Researcher: The target is MmcQ-like protein, with this sequence: MIPIDAIQSFCLKKEQSTEEFPFDESTLVYKVLGKIFALCPLEAWEQGKPSITLKCDPDYADELRNDYDSIHSGFHTNKRHWNTIYLSNCSFSPEFLFELIDHSYAMVVKNMPKKLSSQLKSTS

The starting minibinder is: MFEEELRRAVRSPDRAYFERLGAEIARRLARGDKELDEIIDDIWNEAIGNRNIEFARLVMRASQ

The two are predicted to dock like this:
Amino acid sequence: MIPIDAIQSFCLKKEQSTEEFPFDESTLVYKVLGKIFALCPLEAWEQGKPSITLKCDPDYADELRNDYDSIHSGFHTNKRHWNTIYLSNCSFSPEFLFELIDHSYAMVVKNMPKKLSSQLKSTS
Amino acid sequence: MFEEELRRAVRSPDRAYFERLGAEIARRLARGDKELDEIIDDIWNEAIGNRNIEFARLVMRASQ
């Protein structure tokens, strides 16, 4: 099972990422330049039901939901563009999860206005 | 236009307005409105950034 500290470290290494609680005390959110790319419900993590919600290309999101029992449509998000990944019993590697986080970040950056995304050295 | 209406709602305190827009968001997304689908996350992020959490939650529910 992947610890929350590993996810935190990976997300915060990303350029211009921040960690916030915009909805309540328990919904941990990672943003890039003010745009959400990951959501973690900390109460569920404390109850031993860790999950993370990530943005995804709609066609790829469908494939992932078909291929993995642990991947479902996004909880409280646009279900076409977001998946929730349940980590308690997932069979995929931590590296695959990190690839999905990378994908989410990239999707969010891709859809930004160019004026905003130009602040990122990796996309200029 | 509908996009402009959504962006005005981001800064509005009017709950009845939110409910009407939420219903319309749900209808348009169900019909496959690709233009709305591409901007809906922006509207969601703007509402959060303006601390209009009630509208943000409504947008999230309408998008499910």

Modeller: Every structure and outcome here comes from comparing computed predictions, and none is measured.

Researcher: Following D41L, how does the binder compare with the starting design?

Modeller: It is predicted to bind worse, so we keep the start. The binder's D41, in helix 3, forms a salt bridge with target K55 and both touches and hydrogen-bonds to target W82. Leucine can make neither polar interaction, which may explain why the candidate has no reliable placement.

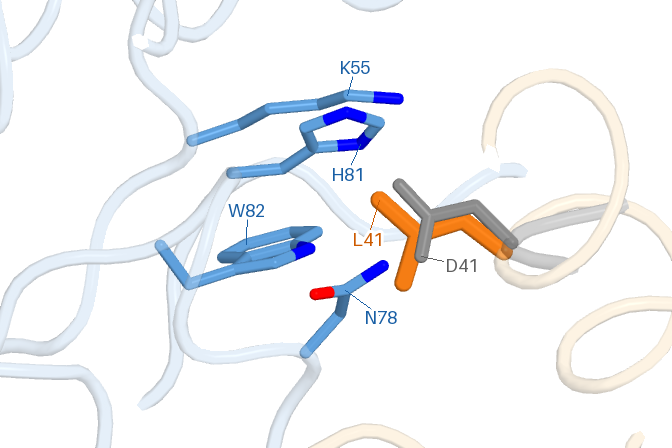
D41L overlaid on the earlier pose, with the old side chain gray, the new one orange, and target K55, N78, H81 and W82 blue. Dashes in these pictures mark polar contacts in a single prediction; a bond that most other predictions lack is treated as absent in the text.

Researcher: Does N45Q retain, exceed or fall short of the starting design's binding?

Modeller: It exceeds it in the prediction and becomes the working design. Like asparagine, this helix 3 glutamine touches target K35 and hydrogen-bonds to the backbone of target I36. It also packs against I36, plausibly through its extra reach. Elsewhere, new contacts include a hydrogen bond from binder R57 to the target's F23 backbone, while binder D37 loses its bond to target N78.

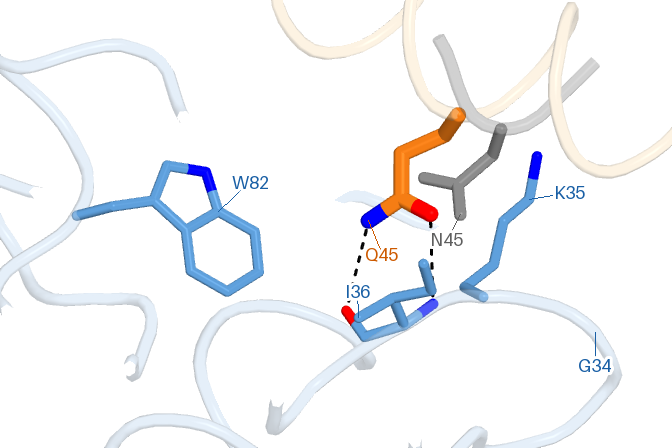
N45Q with target G34, K35, I36 and W82.

Researcher: In what direction, if any, would Q45V move binding?

Modeller: Downward, as modelled, so Q45 stays. The pose is uncertain, but valine is short and lacks the amide that bonds to the target's I36 backbone, a likely handicap.

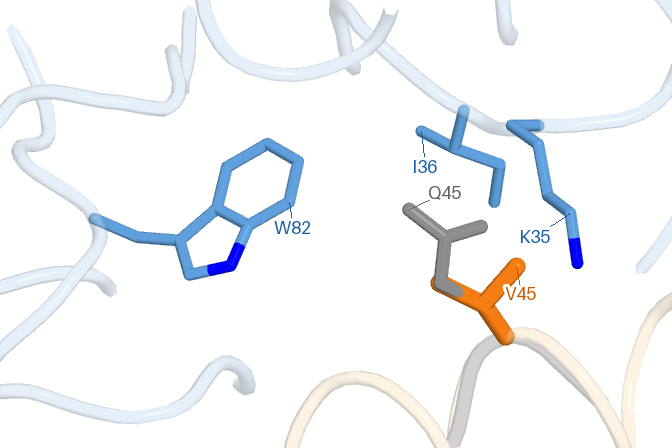
Q45V overlaid on the earlier pose, with target K35, I36 and W82.

Researcher: Would D41S help or hurt the interaction?

Modeller: It is predicted to hurt greatly and is dropped. No dependable pose emerges. Serine is polar but uncharged, so it probably cannot replace aspartate between target K55 and W82.

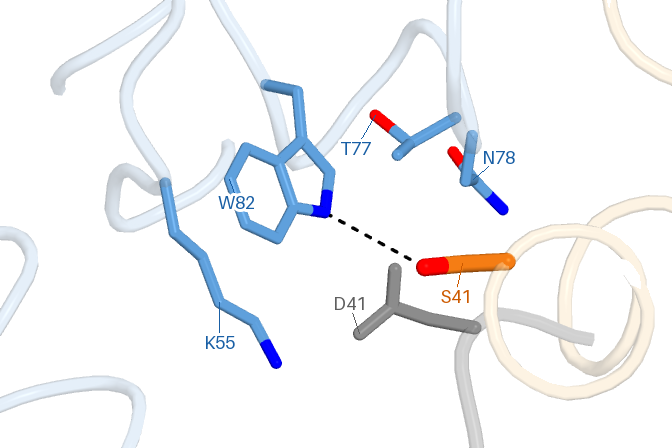
D41S with target K55, T77, N78 and W82.

Researcher: Suppose I claim that D37Y/D41M binds better than the working design. Do you agree?

Modeller: I disagree: predicted binding is far worse, so both aspartates stay. These helix 3 substitutions remove the charges that pair with target R80 and K55, respectively. The candidate cannot be placed with confidence, and neither substitution can be blamed alone.

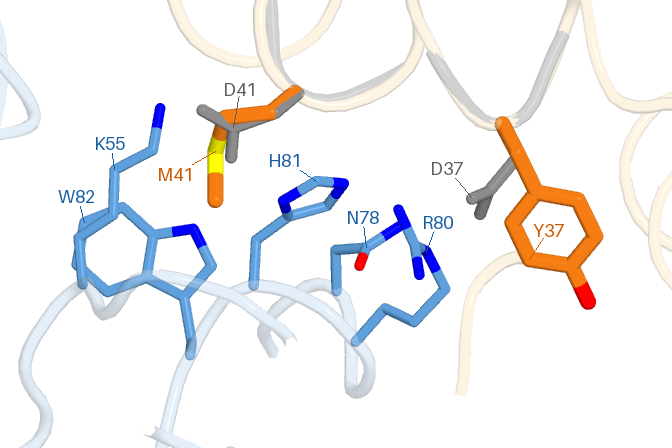
D37Y/D41M overlaid on the earlier pose, with target K55, N78, R80, H81 and W82.

Researcher: How does the binder compare after M60Q?

Modeller: It is expected to bind comparably, and we keep M60. This helix 4 methionine lies against target F23 and H76. Glutamine holds only the H76 contact, suggesting that touching F23 from here is not essential.

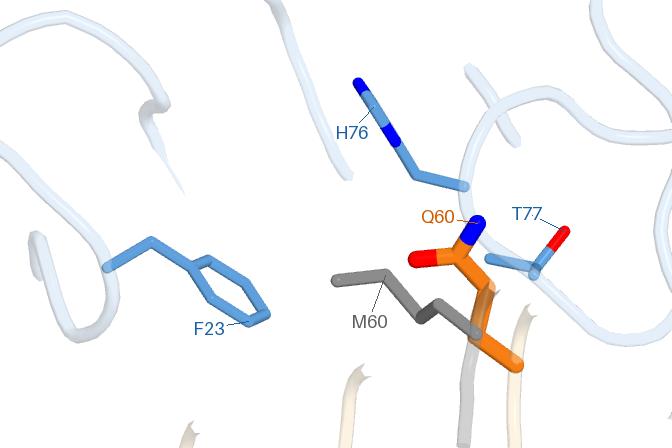
M60Q with target F23, H76 and T77.

Researcher: Does Q45H match, exceed or fall short of the working design?

Modeller: Its computed binding falls short, so it is set aside. Histidine's rigid ring may reach the target's I36 backbone less comfortably than glutamine does, though the pose is too uncertain to tell.

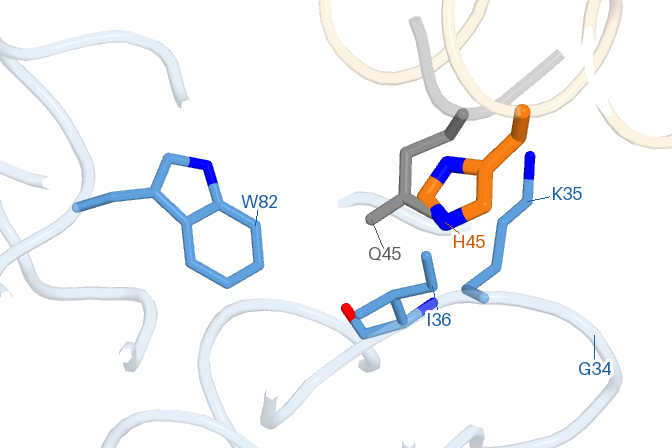
Q45H with target G34, K35, I36 and W82.

Researcher: Which way, if any, does I48V/S63Y move binding?

Modeller: Sharply upward in the prediction, and both are carried forward. In helix 3, valine preserves isoleucine's contacts with target F23 and I36. In the binder's terminal loop, serine touches only target N78, whereas tyrosine spreads across H76, T77 and N78. Binder D37 and D42 also gain hydrogen bonds to target N78 and N111, respectively. The ring's broader coverage is a plausible cause, but the substitutions come together, so neither gets sole credit.

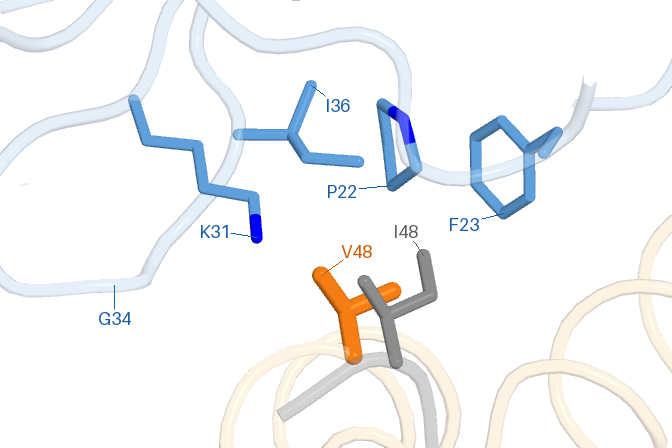
I48V with target P22, F23, K31, G34 and I36.

Researcher: Would Q45N/L58I help or hurt?

Modeller: It hurts predicted binding badly, and the pair is dropped. Asparagine keeps glutamine's contacts with target K35 and I36, and binder position 58, in helix 4, has no consistent target contact before or after. Binder Q64 loses a backbone hydrogen bond to target K79, but that hardly explains so large a fall.

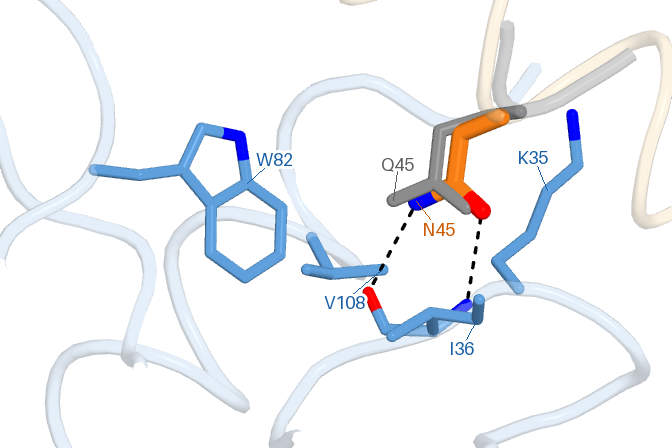
Q45N with target K35, I36, W82 and V108.

Researcher: Take the claim that I40Q improves on the working design. Agree or disagree?

Modeller: Disagree; it is modelled to bind far worse, so I40 remains. This helix 3 isoleucine only grazes target N78, while glutamine hydrogen-bonds to it, as binder Y63 now does too. Those gains do not explain the loss. Perhaps the hydrophobic side chain supports the binder's own fold.

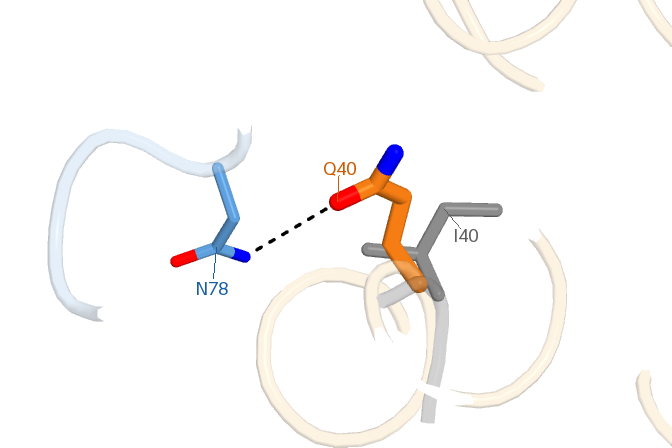
I40Q with target N78.

Researcher: With Q45N alone, how does binding compare?

Modeller: It is predicted to be far worse, so glutamine stays. Asparagine still meets target K35 and I36 and keeps the backbone hydrogen bond, but binder D42 loses its bond to target N111. The shorter side chain may force the helix to sit less favorably.

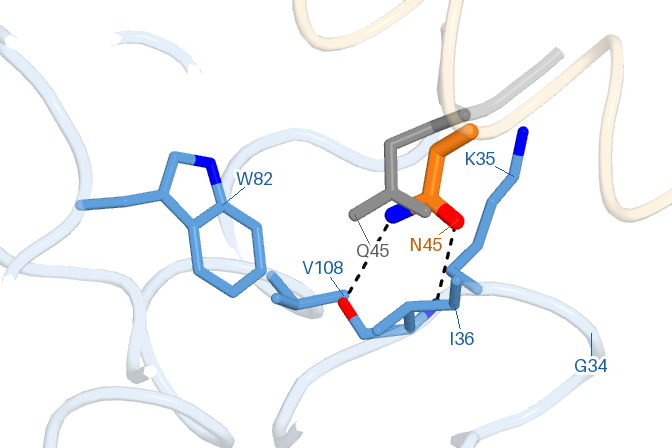
Q45N with target G34, K35, I36, W82 and V108.

Researcher: Does R57M/Y63H retain, exceed or fall short of the current binding?

Modeller: It roughly retains it, as computed, and the working design is unchanged. In helix 4, methionine still rests against target F23 but gives up arginine's hydrogen bond to that backbone. Histidine covers target H76, T77 and N78 as tyrosine does, and adds a bond to the N78 backbone. Binder E38 loses a salt bridge with target R80. These changes may offset one another.

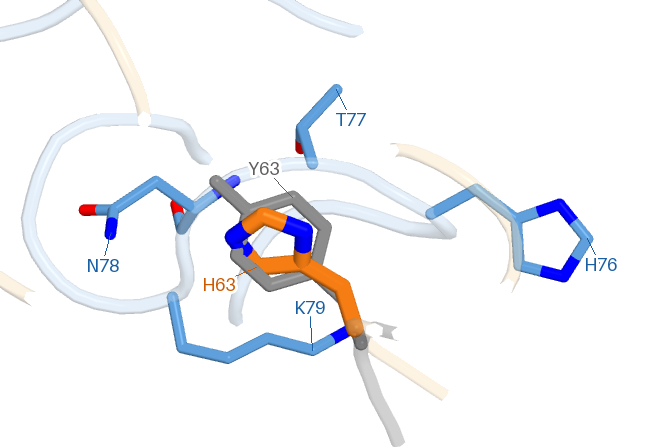
Y63H with target H76, T77, N78 and K79.

Researcher: In what direction does Q45H move binding, now that the design carries V48 and Y63?

Modeller: Steeply downward, by prediction, so it is discarded. Histidine reproduces glutamine's contacts with target K35 and I36, and binder W44 gains packing against target F23 and L39. However, binder D41, D42 and Q64 lose contacts with target N78, N111 and K79, respectively. Accommodating the ring may shift the wider interface.

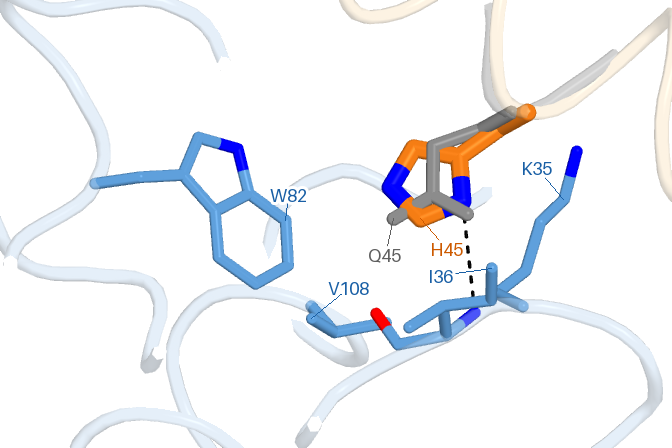
Q45H with target K35, I36, W82 and V108.

Researcher: Does D41P/R51E help or hurt?

Modeller: It is expected to hurt severely, and neither substitution is kept. In a binder loop, R51E replaces a positive charge near target K31, which could ease repulsion. D41P, though, removes the carboxylate that engages target K55 and W82, and proline may distort helix 3. There is no trustworthy pose, and the effects cannot be separated.

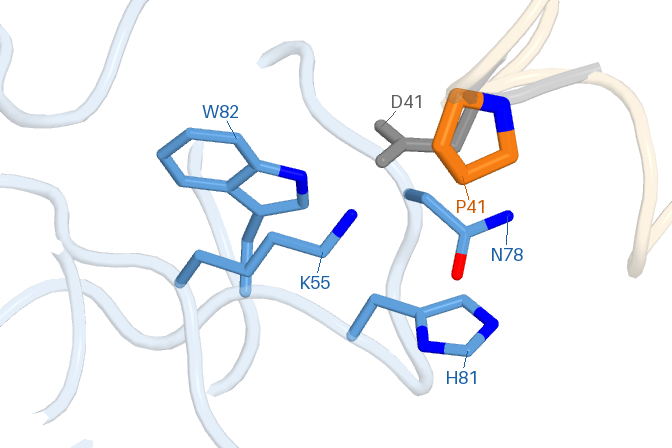
D41P overlaid on the earlier pose, with target K55, N78, H81 and W82.

Researcher: Would you agree or disagree that K34R makes a better binder?

Modeller: Disagree; predicted binding is about equal, and K34 stays. This helix 3 lysine makes no lasting target contact. Arginine brings its positive charge near target R80, which offers no attraction but apparently costs little.

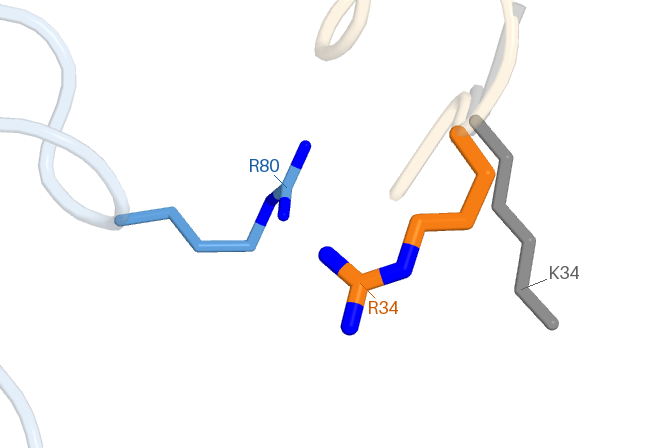
K34R with target R80.

Researcher: Following L58I alone, how does the binder compare with the working design?

Modeller: It is predicted to bind better and becomes the working design. Neither side chain steadily touches the target, so contacts do not explain the gain. Isoleucine might adjust how helix 4 packs within the binder.

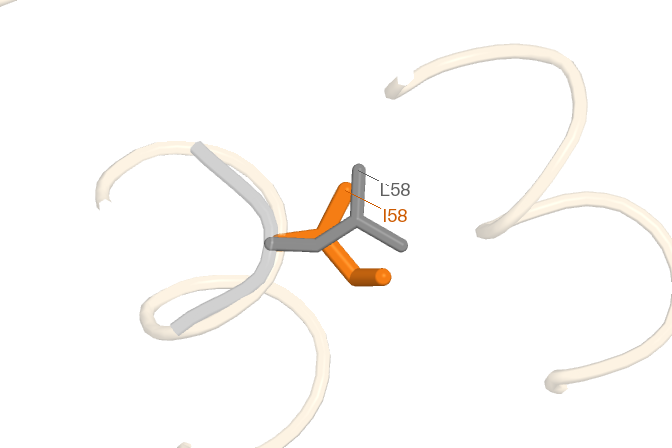
L58I, with no target residue close enough to be drawn.

Researcher: Which design is best overall?

Modeller: The one carrying N45Q/I48V/L58I/S63Y. It has a confidently modelled interface and is predicted to bind far better than the start.

Its sequence is: MFEEELRRAVRSPDRAYFERLGAEIARRLARGDKELDEIIDDIWQEAVGNRNIEFARIVMRAYQ

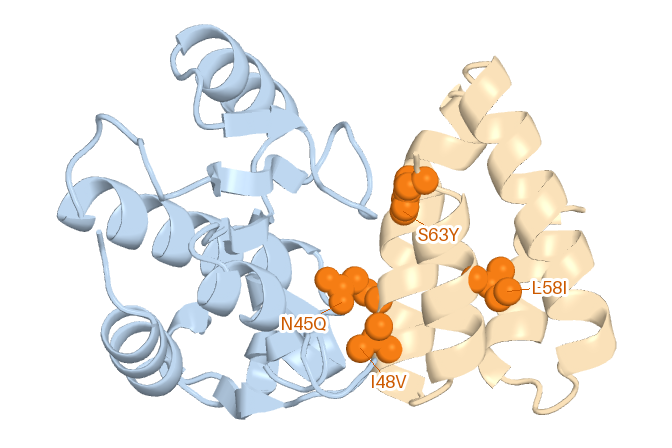
The whole final complex, with the target pale blue, the binder pale orange and the N45Q/I48V/L58I/S63Y side chains as orange spheres.

Researcher: What does this target want from a binder?

Modeller: On helix 3, the predictions favor aspartate at 41 to engage target K55 and W82, and glutamine at 45 to reach the target's I36 backbone. Around them, binder D37 pairs with target R80, binder D42 bonds to target N111, and the binder's hydrophobic W44 and V48 cover target I36, although positions 42 and 44 are never varied.

Further along, binder I53, R57 and M60 lie against target F23, and a ring at binder position 63 spans target H76 to N78. This region appears more tolerant, since M60Q and R57M/Y63H change little. Tyrosine at 63 is favored together with valine at 48, and isoleucine is favored at 40 and 58 despite little or no target contact.

The predictions argue against replacing binder D41, putting asparagine, valine or histidine at 45, or putting glutamine at 40, even though it adds a hydrogen bond.